The target is the BRCT domain of Clostridium botulinum DNA ligase, whose residues carry no prefix: IDENPFMDKTIVVTGSLNNYSRGEIKDKLQSLGAKVSSSVSKNTDYVLVGEKPGSKYEKAIELGVKVINEEEFSNKIK

The starting antibody Fv, numbered sequentially along its heavy (H:) and light (L:) chains, is: VH: QVQLVQSGAEVKKPGASVKVSCKASGYTFTNYFIHWVRQAPGQGLEWMGYINININYPSYHQNFKDRVTMTRDTSISTAYMELSRLRSDDTAVYYCARPITPDPSTTGLAIWGQGTTVTVSS VL: DIVMSQSPSSLSASVGDRVTITCKSSQSLLNERNGKNRLAWYQQKPGKSPKLLIYWADKLESGVPDRFSGSGSGTDFTLTISSLQPEDFATYYCQQNKKGVTFGQGTKLEIK

Predicted complex (target, then binder):
């Protein structure tokens, strides 16, 4: 199994992604060894943000959780 | 060389709108937020909001949210701030600024535009 | 909003003096996630854009002279100039970004 930056990381997804449905991105993240959570906390490693993000994005900024977009996600996995 | 270059001075009447541009160069424009900060004559710095350039998503200070619009055009690496229904107390120098890192939780606005003077008078 | 209160509002000092400027926030600026304080210091000279001096409360920005330093945690922060130089005449601002962004009212430093 190739090392990747999402293994053993807690990820929250918010907003609409271009290349993944909500279920598809959850399955993809889980296949990389990530835990997908429905809420942002101080223990969240990344918030993957798409278009029109909601309150999870705002919470990430307040807590200082790293926010990445879909292009950054794609670059990090290949 | 990283820089932000703003549009020129504006003189406006009360009730009008102003749109200030901020052209970025020397870095990957979409990786950083752009903040807008103003300073009335003889006064301190007042934060107006920022825009996440990558996803085109602004966050406004409560005092401005009903009158300000922050946008960008990534094809020309330019951010915009539009303030509507101008009043005389909107007379100020308006700055755009970029954070030190792409991570918005990092404090510090490291790169500032030169400022745009907006004068609102009858 | 998190209120940022600076003191003093102005001061006069001589070249070579040690100068301290304080900044108090109405809420803790400590980010419990990374242990860093979300506080920055700026210098602004008349007619010029602000210049970042210190970020994360105590980290010196590149190109800033080492006579400038920041300290403090939580709600109480200090900017120190260890040996004042003539070019340090300016107004100084603190700034938080934990909830939105707020600047202090500024401290005007005049050189005697």
């Amino acid at each position: 199994i190739d090392e990747n930056p999402f293994m053993d990381k807690t990820i929250v997804v918010t907003g609409s992604l271009n290349n993944y449905s909500r279920g598809e991105i959850k399955d993809k993240l889980q296949s990389l060894g990530a835990k997908v959570s429905s809420s942002v906390s101080k223990n969240t490693d990344y918030v993957l943000v798409g278009e029109k993000p909601g309150s999870k994005y705002e919470k990430a900024i307040e807590l200082g959780v790293k926010v990445i977009n879909e292009e950054e996600f794609s670059n990090k996995i290949k | 060389q990283v820089q932000l270059v703003q549009s020129g001075a504006e003189v406006k009447k009360p009730g009008a709108s102003v749109k200030v541009s901020c052209k970025a160069s020397g870095y990957t424009f979409t990786n950083y937020f752009i903040h807008w900060v103003r300073q009335a004559p003889g006064q301190g710095l007042e934060w107006m909001g920022y825009i996440n350039i990558n996803i085109n998503y602004p966050s406004y200070h409560q005092n401005f949210k009903d009158r300000v619009t922050m946008t960008r055009d990534t094809s020309i690496s330019t951010a915009y701030m539009e303030l509507s229904r101008l009043r005389s107390d909107d007379t100020a120098v308006y700055y755009c600024a970029r954070p030190i890192t792409p991570d918005p939780s990092t404090t510090g606005l490291a790169i500032w535009g030169q400022g745009t003077t907006v004068t609102v008078s009858s | 909003d998190i209120v940022m209160s600076q003191s003093p509002s102005s001061l006069s000092a001589s070249v070579g003096d040690r100068v301290t400027i304080t900044c108090k926030s109405s809420q803790s600026l400590l980010n419990e996630r990374n242990g860093k304080n979300r506080l920055a210091w700026y210098q602004q000279k008349p007619g010029k854009s602000p210049k970042l001096l210190i970020y994360w409360a105590d980290k010196l920005e590149s190109g800033v002279p080492d006579r400038f330093s920041g300290s403090g945690s939580g709600t109480d922060f200090t900017l120190t100039i260890s040996s004042l130089q003539p070019e340090d005449f300016a107004t100084y601002y603190c700034q938080q970004n934990k909830k939105g962004v707020t600047f202090g009212q500024g401290t005007k430093l005049e050189i005697k």

Every structure and every effect on binding described here is computed, not measured.

## Variant 1

Q: H:Y57 rests against P53 and Y57. L:R33 hydrogen-bonds to the backbone of K42 and T44 and touches K42 and V65. What happens with H:Y57F and L:R33G?

A: The variant is predicted to bind far more weakly and is dropped. No reliable pose emerges. Glycine removes the whole arginine side chain, a plausible cause, but the missing tyrosine hydroxyl may also matter.

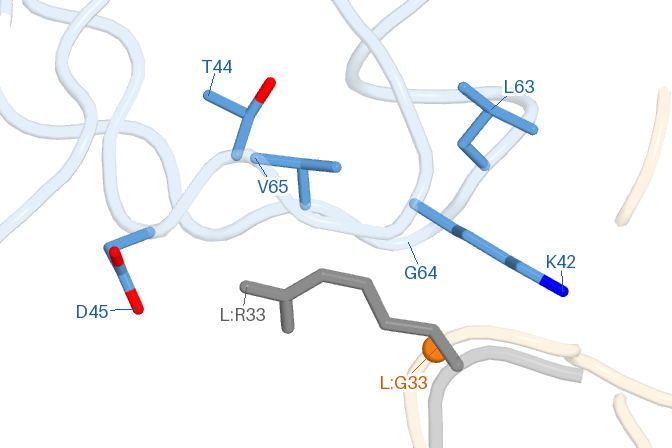
L:R33G is shown near K42, T44 and V65, with the old side chain gray, the new residue orange and the target blue. In every panel, a dashed line is a polar contact in that particular model; some don't hold up in repeat predictions, and the text doesn't count them.

## Variant 2

Q: H:I55 lies against P53. What if H:I55Y is paired with L:R33Q, at the position that bonds to the K42 and T44 backbone?

A: Predicted binding is again much weaker, with no trustworthy placement. Glutamine may lack the reach or charge for this loop, or tyrosine may be too bulky beside P53.

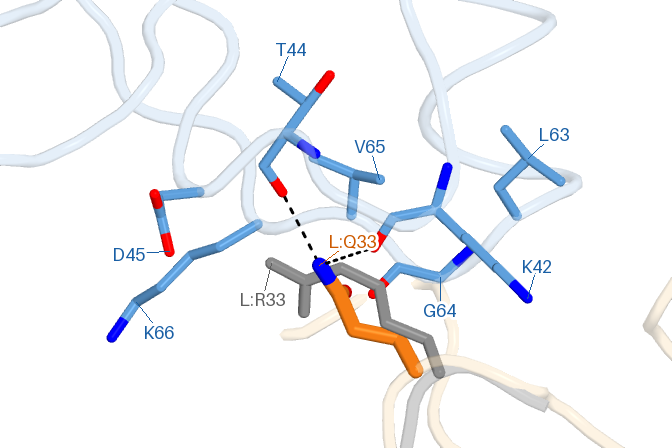
L:R33Q is shown near K42, T44 and V65.

## Variant 3

Q: H:I55 and H:Y57 both touch P53, and the latter also meets Y57. How do H:I55L and H:Y57V fare?

A: Predicted binding is about the same, so the parent sequence stays. H:L55 contacts V49 and N69, H:V57 keeps both partners, and H:S59 gains a hydrogen bond to E58. This patch seems to accept several nonpolar shapes.

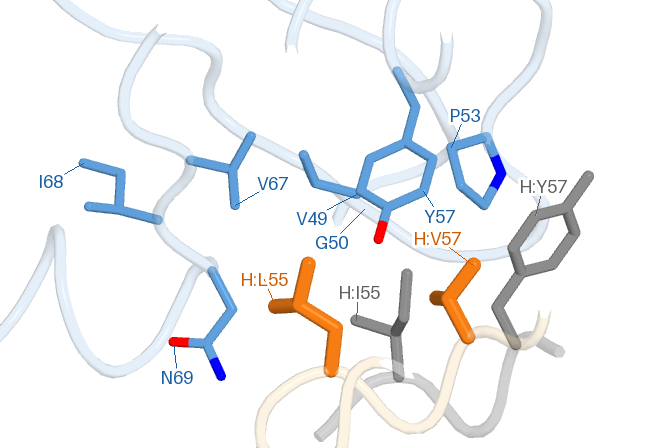
H:I55L and H:Y57V are shown with V49, P53, Y57 and N69.

## Variant 4

Q: H:N52 hydrogen-bonds to Y57, and L:R33 to the K42 and T44 backbone. What do H:N52D and L:R33K do?

A: They are predicted to stabilize the complex, and both enter the parent sequence. H:D52 keeps its hydrogen bond and now also packs against Y57, while L:K33 reproduces the arginine's contacts. Aspartate may accept the tyrosine's hydrogen bond better, or lysine may fit the loop more neatly. Their contributions cannot be separated.

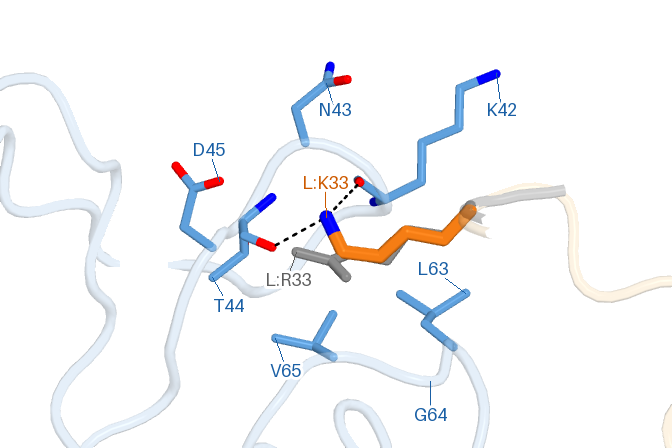
L:R33K is shown beside K42, T44 and V65.

## Variant 5

Q: L:K33 hydrogen-bonds to the backbone of K42 and T44, and L:R38 to that of I61 and E62. What follows from L:K33E and L:R38S?

A: The pair is predicted to destabilize the complex greatly. The pose shifts, L:E33 forms a salt bridge with K42 and touches L63, and L:S38 has no lasting contact. One new ion pair apparently cannot replace backbone bonds at two sites.

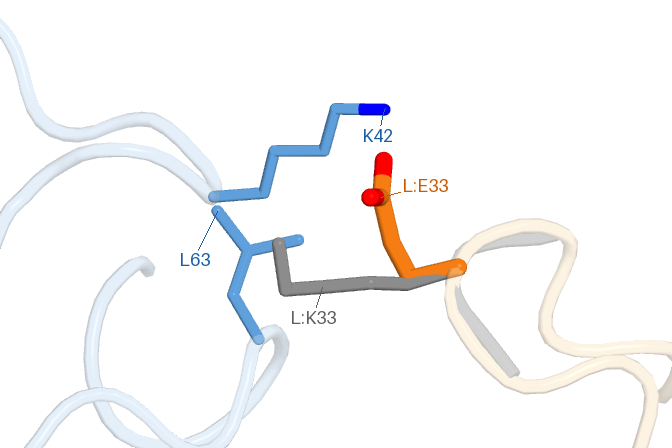
L:K33E is shown with K42 and L63, with the old binder overlaid on the new pose.

## Variant 6

Q: In the parent sequence, H:N54 only grazes N69, while L:R38 holds the I61 and E62 backbone. What about H:N54S with L:R38W?

A: This variant is predicted to bind much more weakly. H:S54 still grazes N69, and L:W38 lies against G64 without the backbone bonds. Losing arginine is the likelier cause, since I61 and E62 sit near a helix end, where exposed carbonyls favor a positively charged donor.

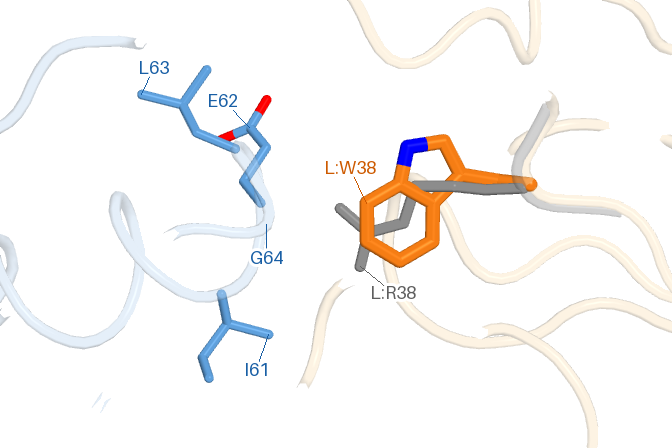
L:R38W is shown beside I61, E62 and G64.

## Variant 7

Q: H:F33 contacts I61, and H:S59 hydrogen-bonds to E58. How does the complex respond to H:F33T and H:S59D?

A: The mutations are predicted to destabilize it. H:T33 loses touch with I61, and H:D59 puts a negative charge near E58. Both lost packing and repulsion probably contribute.

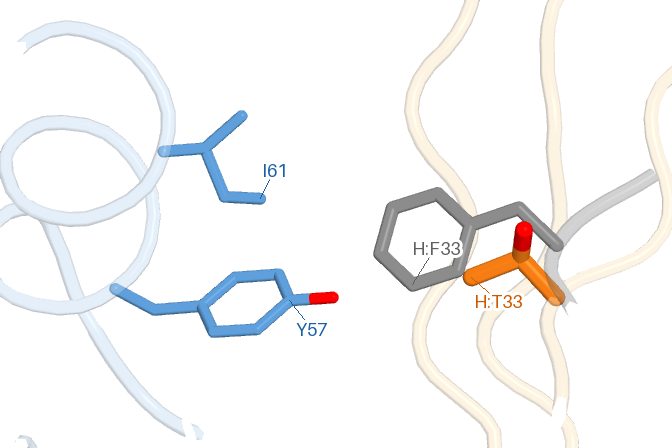
H:F33T is shown with Y57 and I61.

## Variant 8

Q: H:S105 brushes I61 and G64, while L:K33 bonds to the loop backbone and touches K42 and V65. What comes of H:S105M and L:K33L?

A: Predicted binding is essentially unchanged, and neither is kept. L:L33 gives up the hydrogen bonds but touches K42, and both new side chains contact G64 and V65. Added nonpolar packing may offset the lost bonds.

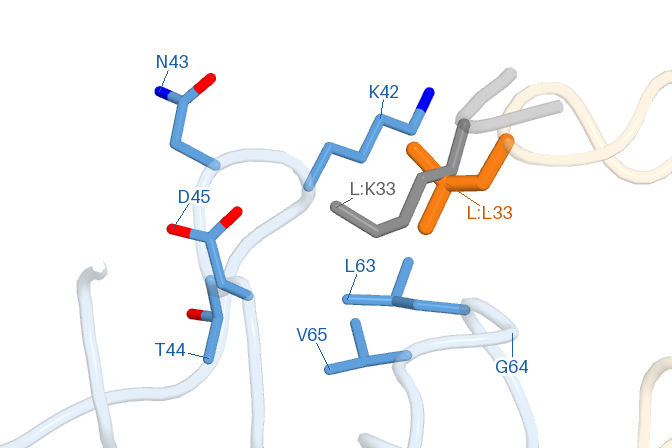
L:K33L is shown with K42, T44, G64 and V65.

## Variant 9

Q: H:N54 makes marginal contact with N69, and H:P104 sits against I61. What is the effect of H:N54F and H:P104L?

A: The Fv is predicted to bind more weakly. H:F54 packs against N69, but H:L104 has no stable partner. Proline's rigid ring may be what holds this part of CDR-H3 against I61.

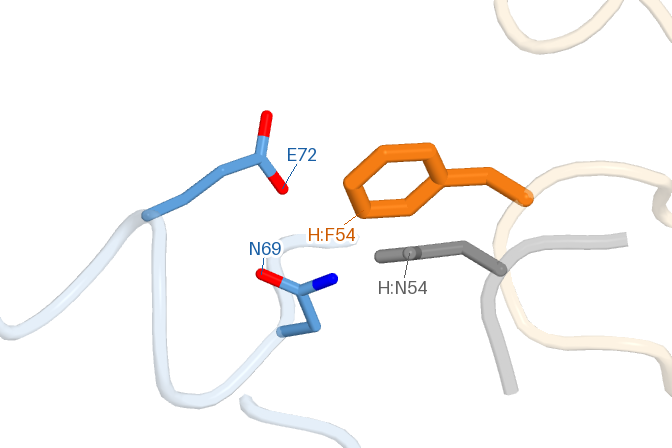
H:N54F is shown near N69 and E72.

## Variant 10

Q: L:K33 engages the K42 and T44 backbone, and L:K98 just reaches E62. What if they are changed by L:K33F and L:K98Q?

A: Weaker binding is predicted. The pose shifts, L:F33 meets K59 and L63, and L:Q98 makes no persistent contact. H:I55 picks up V67, but L:R38 loses its bond to I61. The aromatic ring may draw the binder away from its backbone anchors.

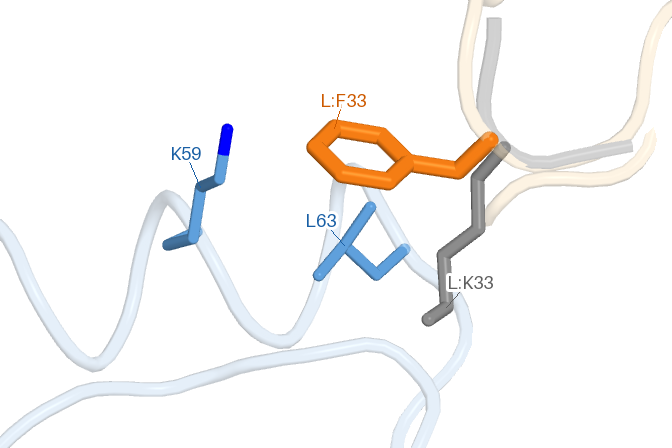
L:K33F is shown with K59 and L63, with the old binder overlaid on the new pose.

## Variant 11

Q: In CDR-H1, H:N31 has no regular target partner and H:F33 touches I61. Where do H:N31K and H:F33L lead?

A: The variant is predicted to bind more tightly and becomes the parent sequence. H:K31 remains unengaged, H:L33 skims Y57, and H:Y50 now packs against Y57. The contacts explain little, though leucine may let its neighbors settle, or lysine may complement the acidic helix from a distance.

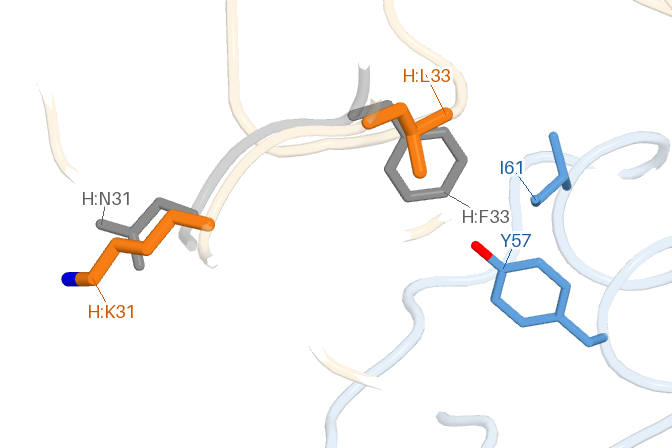
H:F33L and H:N31K are shown with Y57 and I61.

## Variant 12

Q: H:Y50 leans on Y57, and L:E32 forms a salt bridge with K42. What do H:Y50R and L:E32R bring?

A: Predicted binding hardly moves, so the parent sequence stands. H:R50 forms a salt bridge with E58 and touches I61, while L:R32 merely brushes K42. Contacts of H:I55 with Y57 and L:K33 with K42 lose their packing, and H:Y57 loses a hydrogen bond to E58. Gains and losses seem to cancel.

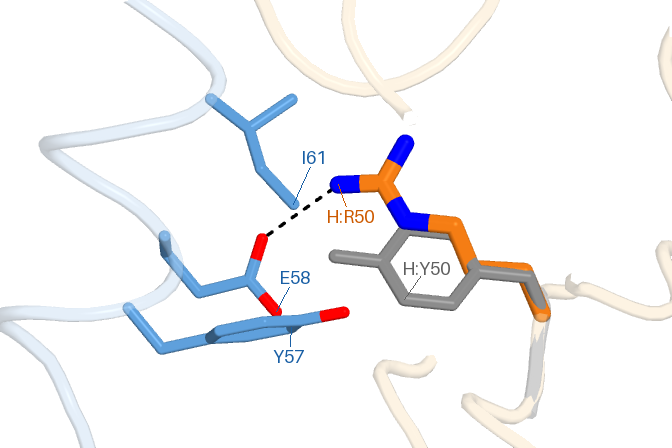
H:Y50R is shown with Y57, E58 and I61.

## Variant 13

Q: H:L109 has no lasting target contact, while L:K33 bonds to the K42 and T44 backbone and touches K42 and G64. How do H:L109F and L:K33R compare?

A: They are predicted to destabilize the complex. L:R33 keeps both bonds, adds one to the G64 backbone and moves its packing to V65. H:F109 stays out of contact. The contacts give no clear reason, and an extra hydrogen bond evidently guarantees nothing.

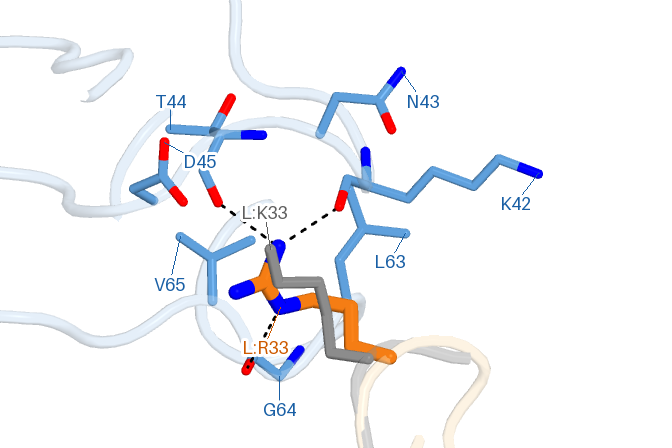
L:K33R is shown with K42, T44, G64 and V65.

## Variant 14

Q: H:I55 covers V49, P53 and Y57, whereas H:P58 has no settled partner. What results from H:I55V and H:P58T?

A: The variant is predicted to bind about as tightly as the parent sequence and is not kept. H:V55 contacts V49, G50 and P53, and H:T58 remains unengaged. Gaining G50 may help balance the loss of Y57.

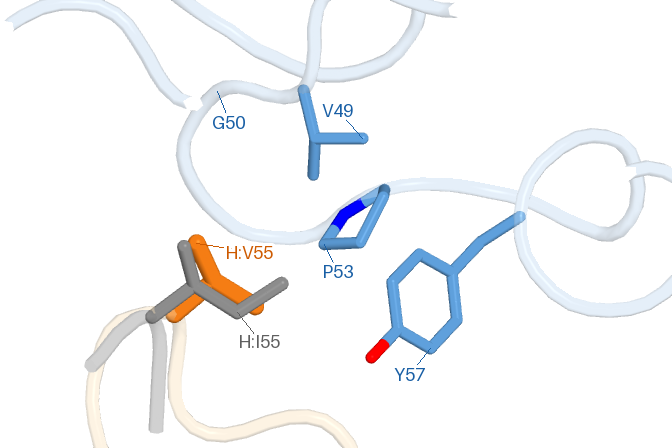
H:I55V is shown with V49, G50, P53 and Y57.

## Variant 15

Q: H:N54 lightly touches N69, and L:G100 makes no consistent contact. What happens with H:N54S and L:G100L?

A: Tighter binding is predicted, and both join the parent sequence. H:S54 hydrogen-bonds to N69, H:Y57 gains K52, and L:K99 forms a salt bridge with E62, though H:Y50 releases Y57 and H:S59 loses its bond to E58. L:L100 has no steady partner but may reshape CDR-L3. Serine makes no such bond in variant 6, so its role seems to depend on context.

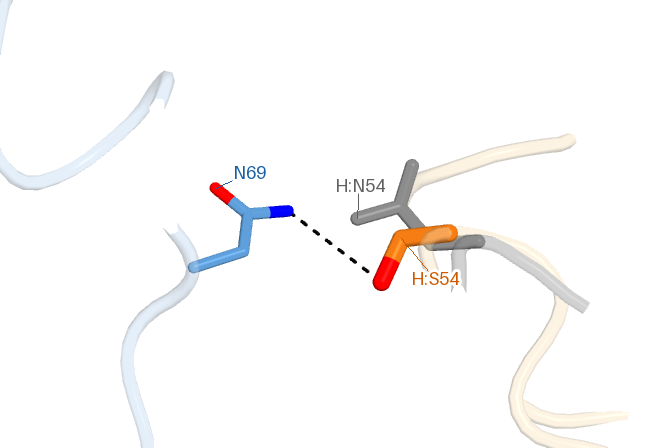
H:N54S is shown beside N69.

## Variant 16

Q: H:I55 still spans V49, P53 and Y57, and H:I100 has no regular contact. What about H:I55V with H:I100L?

A: This pair is predicted to destabilize the complex. H:V55 reaches only V49 and G50, and H:L100 stays unengaged. H:Y57 stops packing against E58, although H:P104 gains V67. Thinner coverage around P53 may be responsible.

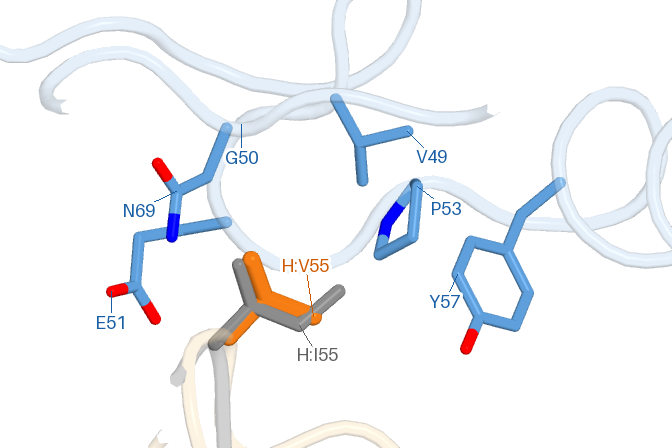
H:I55V is shown among V49, G50, P53 and Y57.

## Variant 17

Q: With H:I55 on that same patch and L:K33 on V65 and the K42 and T44 backbone, what do H:I55V and L:K33R do?

A: The variant is predicted to bind more weakly. L:R33 preserves lysine's contacts, but H:V55 keeps only V49. H:S54 loses its bond to N69, and H:Y57 its packing against E58. A loosened CDR-H2 is a likely cause, though arginine may contribute.

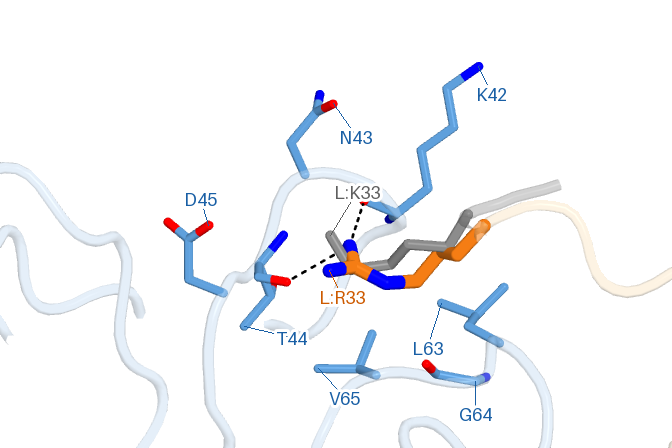
L:K33R is shown beside K42, T44 and V65.

## Variant 18

Q: H:Y50 now just skims I61, and H:P58 has no stable contact. How do H:Y50T and H:P58T fare?

A: Predicted binding weakens, and the parent sequence stays. Neither threonine engages the target, and H:Y57 loses K52 while H:S59 regains its bond to E58. The original residues may help position CDR-H2.

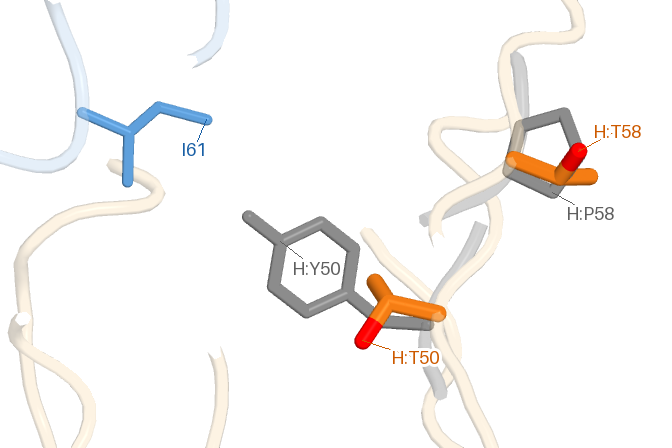
H:Y50T and H:P58T are shown with I61.

## What the target favors

The best design is variant 15, which carries H:N31K, H:F33L, H:N52D, H:N54S, L:R33K and L:G100L. It is predicted to bind far more tightly than the starting Fv, with a confidently modelled interface.

Its sequence is: VH: QVQLVQSGAEVKKPGASVKVSCKASGYTFTKYLIHWVRQAPGQGLEWMGYIDISINYPSYHQNFKDRVTMTRDTSISTAYMELSRLRSDDTAVYYCARPITPDPSTTGLAIWGQGTTVTVSS VL: DIVMSQSPSSLSASVGDRVTITCKSSQSLLNEKNGKNRLAWYQQKPGKSPKLLIYWADKLESGVPDRFSGSGSGTDFTLTISSLQPEDFATYYCQQNKKLVTFGQGTKLEIK

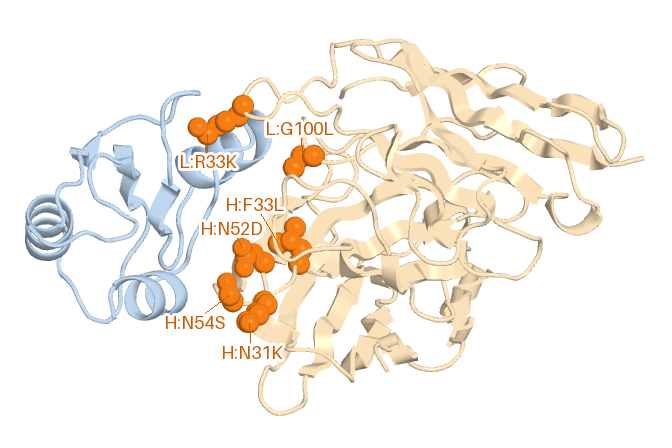
The whole final complex is shown with the target pale blue, the binder pale orange and the side chains that differ from the start as orange spheres.

In CDR-L1, the predictions favor positively charged donors facing the target's backbone: L:R38 at I61 and E62, and L:K33 at K42 and T44. Leucine is tolerated at L:33 alongside H:S105M. From CDR-L3, L:K99 adds a salt bridge to E62.

In the heavy chain, they favor small polar side chains for hydrogen bonds, H:D52 to Y57 and H:S54 to N69. Beside these, aliphatic H:I55 covers V49, P53 and Y57, while H:Y57 packs across K52, P53, Y57 and E58 and hydrogen-bonds to E58. Compact H:P104 rests on I61.

The predictions argue against replacing L:R38, placing an acid near E58, or putting glycine, glutamine, glutamate or phenylalanine at L:33. Restoring arginine there or shortening H:I55 to valine brings no predicted gain in any pairing tried. Because every variant carries two mutations, these single-position preferences remain inferences.